The target is the protein component of ribonuclease P: MMRKRAEFLAARNGTRINGRTVRLEMRRRDPGEAGETPRVGFTVTRKIGGAVVRNRAKRRLREAVRLAAARDMRPLHDYVIISKPDVLTAPFSALCEDLRQVIARAHGRAARTGPEQTPGHRGQPSPKRSHG

The starting binder is a nanobody of 122 residues: EVQLVESGGGLVQPGGSLTLSCAASGFTFRLWAMAWYRQAPGKKRELVAGITDRGSTVYMDSVKGRFTISRDNAKNSVYLQMNSLRAEDTAVYYCAAGYGDDDFEEDFMDYWGQGTLVTVSS

Predicted complex (target, then binder):
């Protein structure tokens, strides 16, 4: 579980993927950073509603990660999951599928480009069309 | 269901003006960033102008001073006033909406209209 503000800020500068119900920010931890296991953080902005509404969004996201998305998370990576309003109303299965898809896309993008744009990268396959 | 419906496109002479409108429904409009994109034949779709939920605006360099984006939260609408039109402004113009993102990256626009054609020709 991510708790430190600096870890959330570092992920913001990593790989960013837009999903239907969430946005994902992901980074690989630098060498020497403590901890091997994946870390997950949740962000629910005040725009989505009051505290009861935000806590419900966090509970739905935490459950979806635990039941569906955690198996796709890799060691030495931080994942920040940012809620969109649809988290509150989407069917739970759709939320789980969205999480799995954004994690897969983040790892695919990171393998090709990383956090910086690197022109002249050779042999890299073209990205597939949008996976929705 | 979310819908974005563009209108106001058409044929106009160089130097002319058009106003594009986008009517939004199915979401809480005032919380969303709105943008206009355009796509000319054979080219990639590009950001023309964006306006955040707080009213801050951005413009692509080639349209600064000629185009103005605005929003009316009471009417759930976003507008693009296009003045001093040029042949290179010919494109299909798309309305788009994104949540909580001030950088207007295309991948972060969740909802898209069907587009309205603007043709600038003498």
């Amino acid at each position: 579980m991510m708790r430190k503000r600096a870890e959330f800020l570092a992920a913001r500068n990593g790989t960013r993927i837009n999903g239907r119900t969430v946005r994902l920010e992901m980074r690989r931890r630098d060498p020497g950073e403590a901890g091997e296991t994946p870390r997950v953080g949740f962000t629910v902005t005040r725009k989505i509603g009051g505290a009861v509404v935000r806590n419900r969004a966090k509970r739905r996201l935490r459950e979806a990660v635990r039941l569906a998305a955690a198996r796709d998370m890799r060691p030495l990576h931080d994942y920040v999951i940012i809620s969109k309003p649809d988290v509150l109303t989407a069917p739970f299965s759709a939320l789980c599928e969205d999480l799995r898809q954004v994690i897969a896309r983040a790892h695919g993008r990171a393998a090709r480009t990383g956090p910086e744009q690197t022109p002249g990268h050779r042999g890299q396959p073209s990205p597939k069309r949008s996976h929705g | 269901e979310v819908q974005l419906v563009e209108s106001g496109g058409g044929l106009v002479q160089p130097g002319g003006s058009l106003t594009l409108s986008c009517a939004a429904s199915g979401f809480t409009f005032r919380l969303w960033a709105m943008a206009w994109y355009r796509q000319a034949p054979g080219k990639k779709r590009e950001l023309v102008a964006g306006i955040t939920d707080r009213g801050s605006t951005v413009y692509m360099d080639s349209v600064k001073g000629r185009f103005t984006i605005s929003r009316d939260n009471a009417k759930n609408s976003v507008y693009l006033q296009m003045n001093s039109l040029r042949a290179e402004d010919t494109a299909v113009y798309y309305c788009a909406a994104g949540y909580g993102d001030d950088d207007f990256e295309e991948d972060f626009m969740d909802y898209w209209g069907q587009g309205t054609l603007v043709t600038v020709s003498s």

The site is rich in positive charge. The target presents Arg16, Ile17, Asn18, Arg23 and Ile82 on strands, Thr45 and Lys84 in loops, and Lys47, Pro85 and Arg109 in helices. The nanobody meets it mainly through CDR3, a binding loop of mostly acidic and aromatic residues, while its CDR2 Asp53 forms a salt bridge with target Lys47. Numbering is sequential along each chain and follows no antibody scheme. Every structure and binding outcome here is computed, not measured. Each candidate adds one mutation to the working design, the best so far, and is compared with it.

The first candidate is p.Asp110Gln in CDR3, where the aspartate hydrogen-bonds to target Asn18 and forms a salt bridge with target Lys84. All told, this variant is predicted to bind far more weakly. It cannot be placed reliably on the target. Glutamine can still form hydrogen bonds but has no charge, which suggests that the pairing with lysine matters.

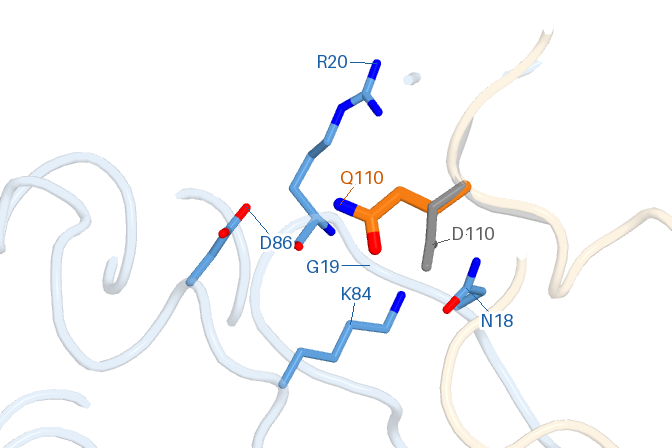
The p.Asp110Gln variant is laid onto the working design's pose, with the old side chain gray, the new one orange, and target residues including Asn18 and Lys84 blue. In every panel, a dashed line is a polar contact in that particular model; the text counts only contacts that most of the models share.

The mutation p.Asp101Ser replaces a CDR3 aspartate that has no consistent partner on the target. Under this change, the modelled interface becomes weaker, and the binder's position is uncertain. Direct contacts do not explain the loss, though negative charge near a basic surface may help at a distance.

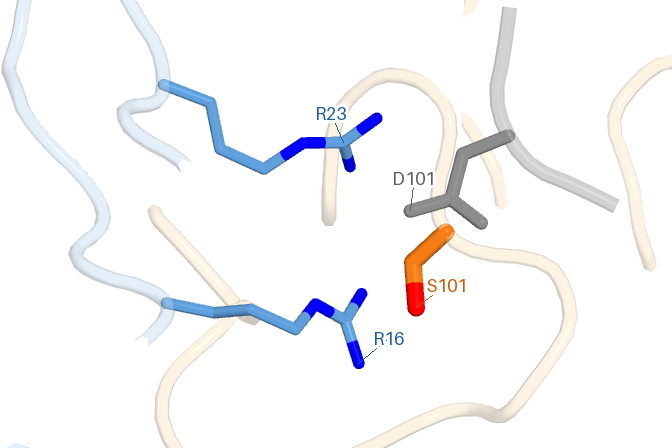
Binder mutation p.Asp101Ser is shown with target Arg16 and Arg23.

Binder Asp107, also in CDR3, makes a backbone hydrogen bond to target Asn18 and a salt bridge with target Arg109. Consider p.Asp107Tyr, which greatly worsens predicted binding. No dependable pose emerges. Tyrosine removes the charge, and its ring may be hard to accommodate here.

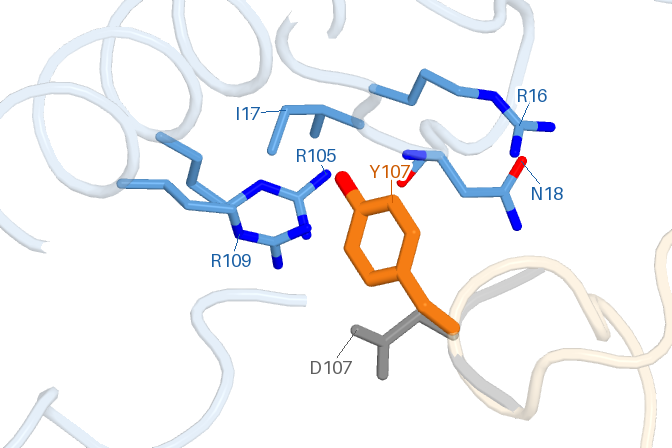
The p.Asp107Tyr variant is overlaid on the working design's pose, with target Asn18 and Arg109.

With p.Phe108Leu, the change falls on a CDR3 ring lying against target Arg16, Ile17, Asn18 and Arg23. The mutation is expected to weaken binding sharply. Its new contacts cannot be read with confidence, but leucine, although hydrophobic, probably lacks the broad, flat face needed to cover these strand residues.

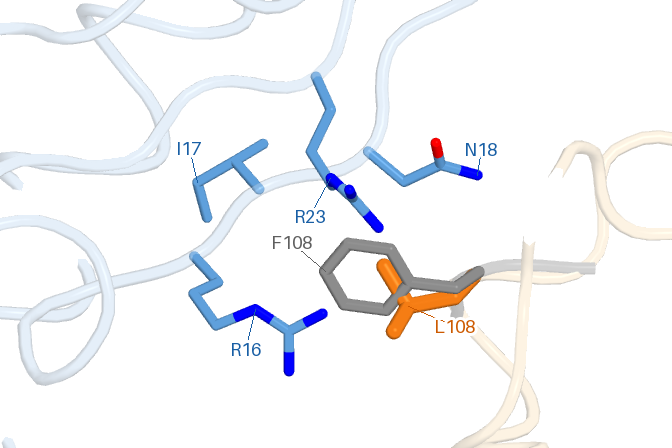
The p.Phe108Leu variant is overlaid on the working design's pose, with target Arg16, Ile17, Asn18 and Arg23.

The mutation p.Asp107Gly removes the side chain from the binder residue that engages target Asn18 and Arg109. For this variant, computed affinity falls steeply, and the complex is poorly defined. Both a large and a minimal replacement fare badly, so bulk alone is an unlikely cause. Aspartate's charge or its influence on loop shape fits both results.

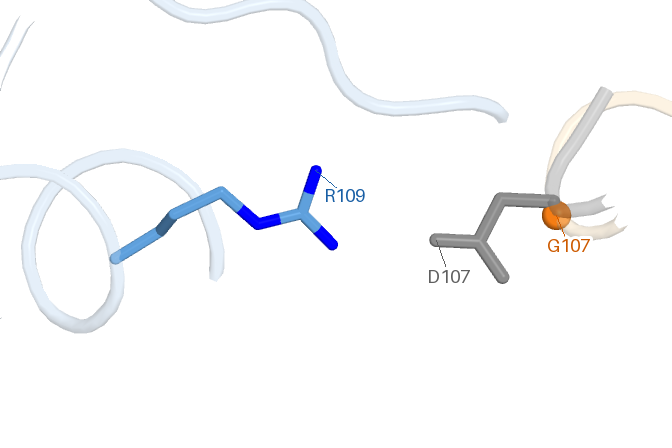
The p.Asp107Gly variant is overlaid on the working design's pose, with target Arg109.

Next, p.Tyr99Arg replaces a CDR3 tyrosine that hydrogen-bonds to target Thr45 and rests against target Lys47, Lys84 and Pro85. After this mutation, the binder shows a large loss in predicted affinity and has no trustworthy placement. The likely costs are the missing ring and a positive charge between two lysines.

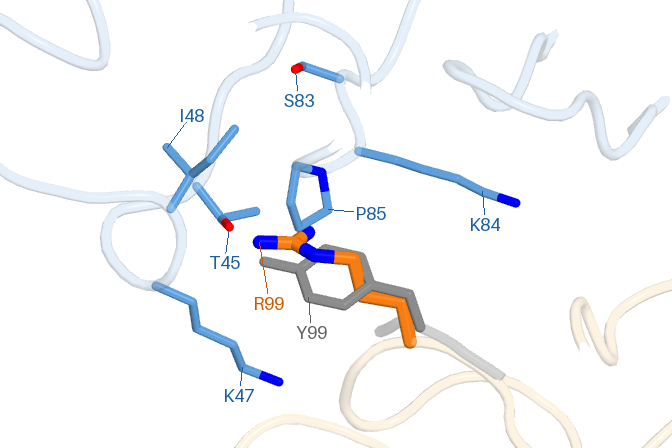
The p.Tyr99Arg variant is overlaid on the working design's pose, with target Thr45, Lys47, Lys84 and Pro85.

The candidate p.Gly100Phe alters a CDR3 glycine that only grazes target Lys47. Overall, this variant is predicted to bind more strongly, and it becomes the working design. The new ring lies against target Arg23, Ile82 and Lys84, and the binder shifts. Its Leu31 and Tyr99 gain backbone hydrogen bonds to target Lys47, and its Asp102 takes over from Asp103 in pairing with target Arg16. Arginine and lysine have long carbon stems, so even a basic patch can offer nonpolar surface. Covering that surface plausibly contributes to the gain.

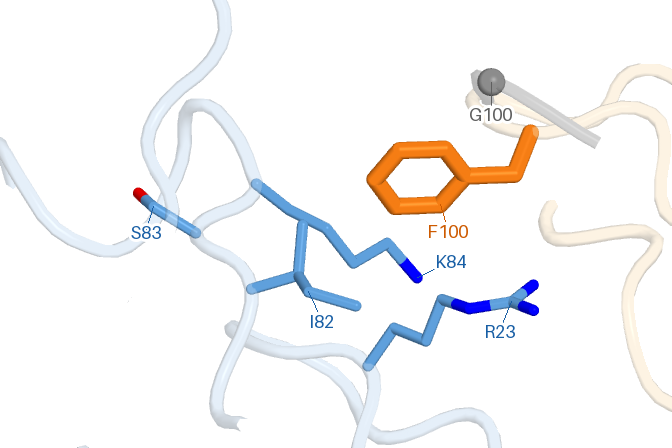
Mutation p.Gly100Phe is shown with target Arg23, Ile82 and Lys84, with the old binder laid onto the new pose.

On this background, p.Phe108Asn replaces the ring spanning target Arg16, Ile17, Asn18 and Arg23. Under this mutation, the computed interface becomes weaker. Asparagine merely brushes target Asn18. As the pose adjusts, binder Trp32 meets target Pro85, while binder Glu105 loses its salt bridge with target Arg16. As with leucine, a smaller side chain seems unable to cover the same ground.

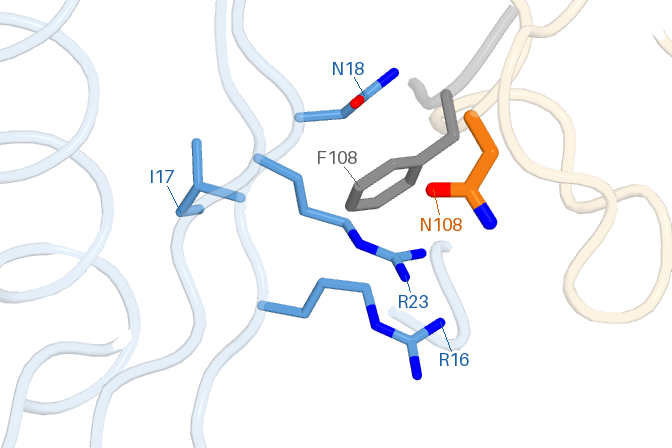
Binder mutation p.Phe108Asn is shown with target Arg16, Ile17, Asn18 and Arg23.

Binder Tyr99 now has a backbone hydrogen bond to target Lys47 and still leans on target Lys47, Lys84 and Pro85. Take p.Tyr99Asp, which makes modelled binding far worse and leaves the pose unresolved. An acid might seem a natural partner for two lysines, but charge apparently cannot substitute for the ring's packing.

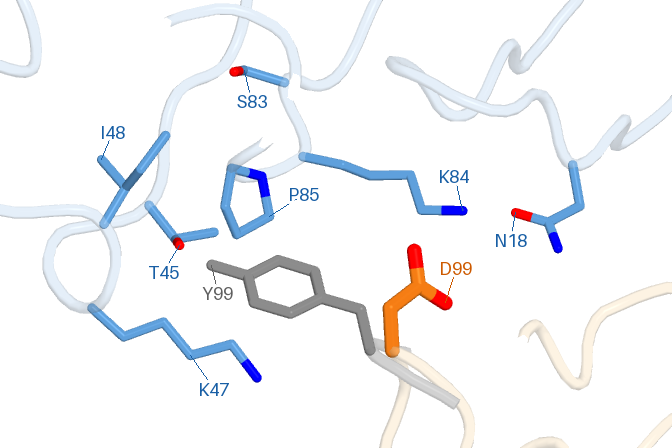
The p.Tyr99Asp variant is overlaid on the working design's pose, with target Lys47, Lys84 and Pro85.

The mutation p.Tyr99Lys puts a flexible, basic chain in place of the same ring beside target Lys47, Lys84 and Pro85. It is expected to weaken binding severely, and no reliable contacts can be assigned. Repulsion may contribute, but since either charge does poorly here, losing tyrosine is the simpler explanation.

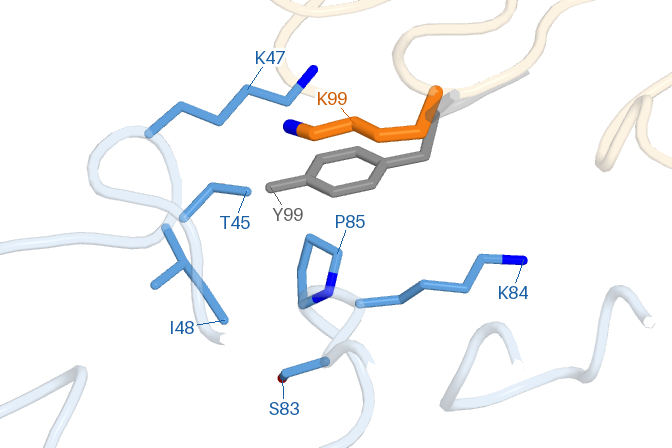
The p.Tyr99Lys variant is overlaid on the working design's pose, with target Thr45, Lys47, Lys84 and Pro85.

In p.Glu105Tyr, a ring replaces the CDR3 glutamate that forms a salt bridge with target Arg16. For this candidate, predicted affinity drops far below that of the working design. The binder finds no convincing position. Tyrosine can stack against arginine, but this part of the loop probably depends on negative charge.

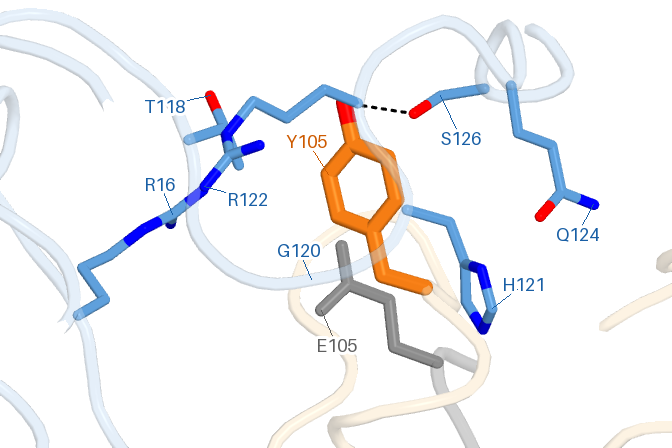
Binder mutation p.Glu105Tyr is shown with target residues including Arg16, His121 and Arg122.

The mutation p.Phe100Asp exchanges the ring on target Arg23, Ile82 and Lys84 for a short acid. After this change, the binder shows a large loss in computed affinity. In a shifted pose, its Asp100 pairs with target Lys47 and its Asp103 with target Arg16. However, binder Tyr99 loses its backbone bond to target Lys47, and binder Asp102 loses its bridges to target Arg16 and Arg23. The new salt bridges appear to be poor compensation for the ring and the arrangement it supports.

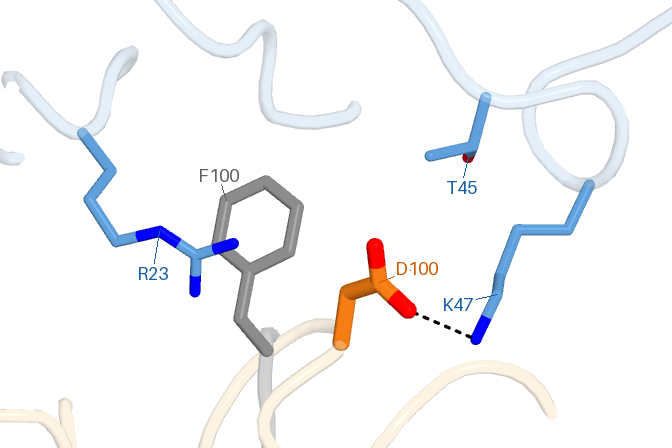
Mutation p.Phe100Asp is shown with target Arg23, Thr45 and Lys47, with the old binder laid onto the new pose.

With p.Asp110Tyr, the change returns to the aspartate linking target Asn18 and Lys84. All told, the variant is predicted to bind much more weakly, and its placement is unclear. Neither glutamine nor tyrosine stands in for this residue, which points to a need for a compact, negatively charged group.

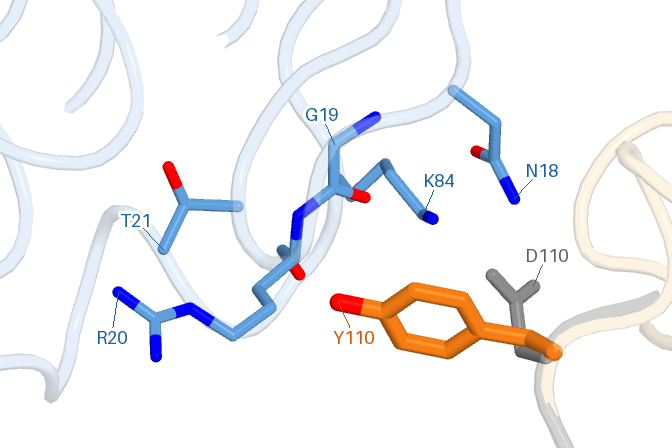
The p.Asp110Tyr variant is overlaid on the working design's pose, with target Asn18 and Lys84.

The mutation p.Tyr99Arg recurs, now beside binder Phe100, replacing the tyrosine that contacts target Lys47, Lys84 and Pro85. Under it, the modelled interface becomes far weaker, with no credible pose. A neighbouring ring does not seem to make this tyrosine dispensable.

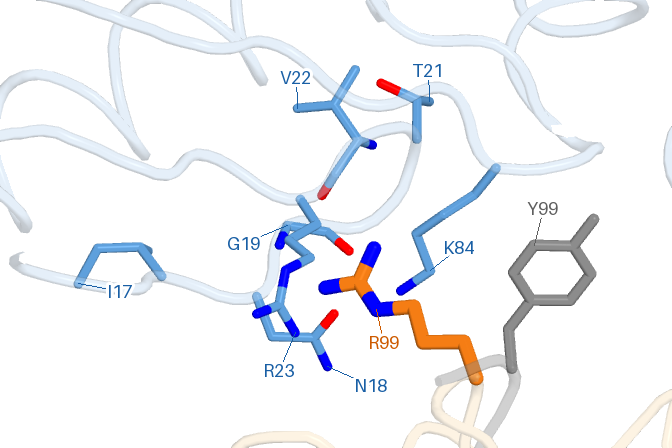
The p.Tyr99Arg variant is overlaid on the working design's pose, with target Asn18, Arg23 and Lys84.

Binder Phe104 sits in CDR3 without lasting contact with the target. Consider p.Phe104Trp, which improves predicted binding and joins Phe100 in the working design. Tryptophan has no steady partner either, but the pose moves: binder Asp103 regains a salt bridge with target Arg16 as binder Glu105 loses its own. The contacts do not establish a cause, though the larger ring may alter how the loop presents its acids.

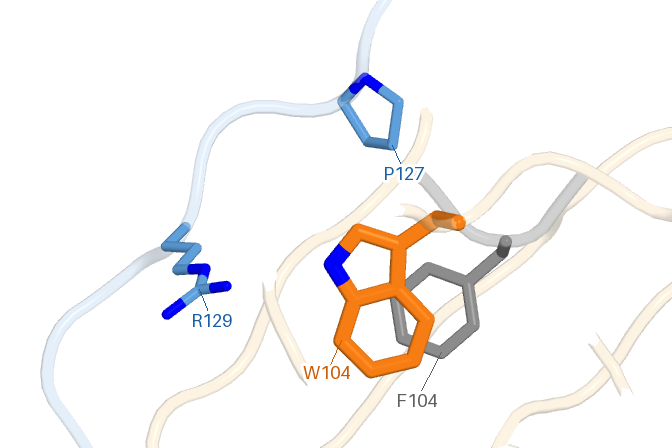
Binder mutation p.Phe104Trp is shown with target Pro127 and Arg129.

In CDR2, p.Thr57Ile changes a threonine that makes no regular contact with the target. The mutation is expected to leave binding about as it is, and it is not carried forward. Although the pose shifts, isoleucine also finds no consistent partner, suggesting that this position contributes little with either residue.

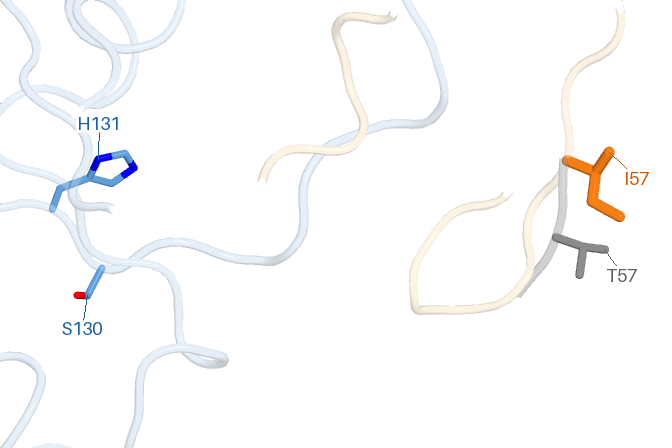
Binder mutation p.Thr57Ile is shown with target Ser130 and His131.

In CDR1, p.Leu31Ile changes a leucine that makes a backbone hydrogen bond to target Lys47. For this variant, computed affinity rises above that of the working design, and the mutation is kept. Isoleucine retains the bond and also nestles against that lysine, while a shift in pose brings binder Trp32 onto target Pro85. Branching closer to the backbone may give a snugger fit at the same side-chain size.

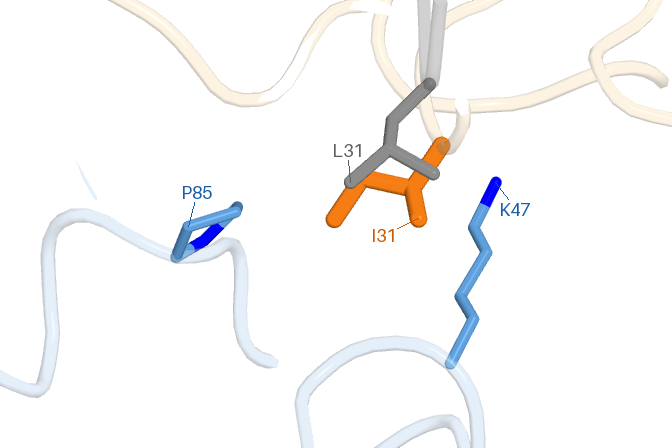
Binder mutation p.Leu31Ile is shown with target Lys47 and Pro85.

The best design overall combines p.Gly100Phe, p.Phe104Trp and p.Leu31Ile. It is predicted to bind far better than the starting nanobody, and its interface is modelled with confidence.

Its sequence is: EVQLVESGGGLVQPGGSLTLSCAASGFTFRIWAMAWYRQAPGKKRELVAGITDRGSTVYMDSVKGRFTISRDNAKNSVYLQMNSLRAEDTAVYYCAAGYFDDDWEEDFMDYWGQGTLVTVSS

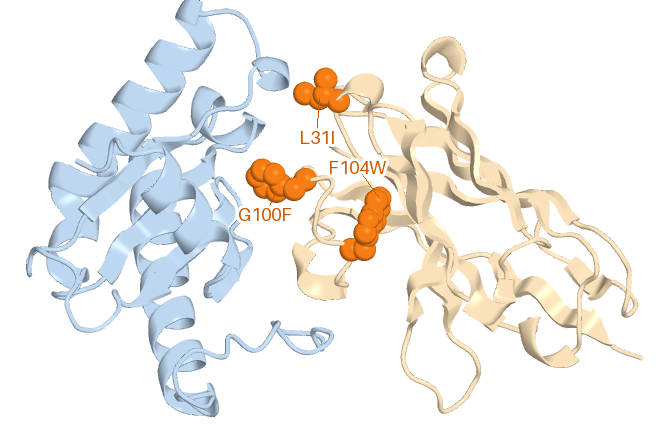
The whole final complex shows the target in pale blue and the binder in pale orange, with side chains that differ from the start as orange spheres.

Against this target, the predictions favor a binder that combines aromatic packing with well-placed acids. Three CDR3 rings carry much of the interface: Tyr99 against target Lys47, Lys84 and Pro85, Phe100 against target Arg23, Ile82 and Lys84, and Phe108 across target Arg16, Ile17, Asn18 and Arg23. In CDR1, branched Ile31 and aromatic Trp32 extend the packing around target Lys47 and Pro85. Tryptophan is preferred to phenylalanine at binder position 104, apparently for indirect reasons.

Around the rings, the predictions favor aspartates: binder Asp53 for target Lys47, Asp102 for target Arg16 and Arg23, Asp103 for target Arg16, and Asp110 for target Asn18 and Lys84. They also favor keeping binder Asp101, Glu105 and Asp107, although none forms a steady salt bridge in the final model. The changes to avoid, by these calculations, are neutralizing the loop's acids, shrinking the ring at binder position 108, and trading the rings at 99 or 100 for charged side chains, even when the charge complements the target's.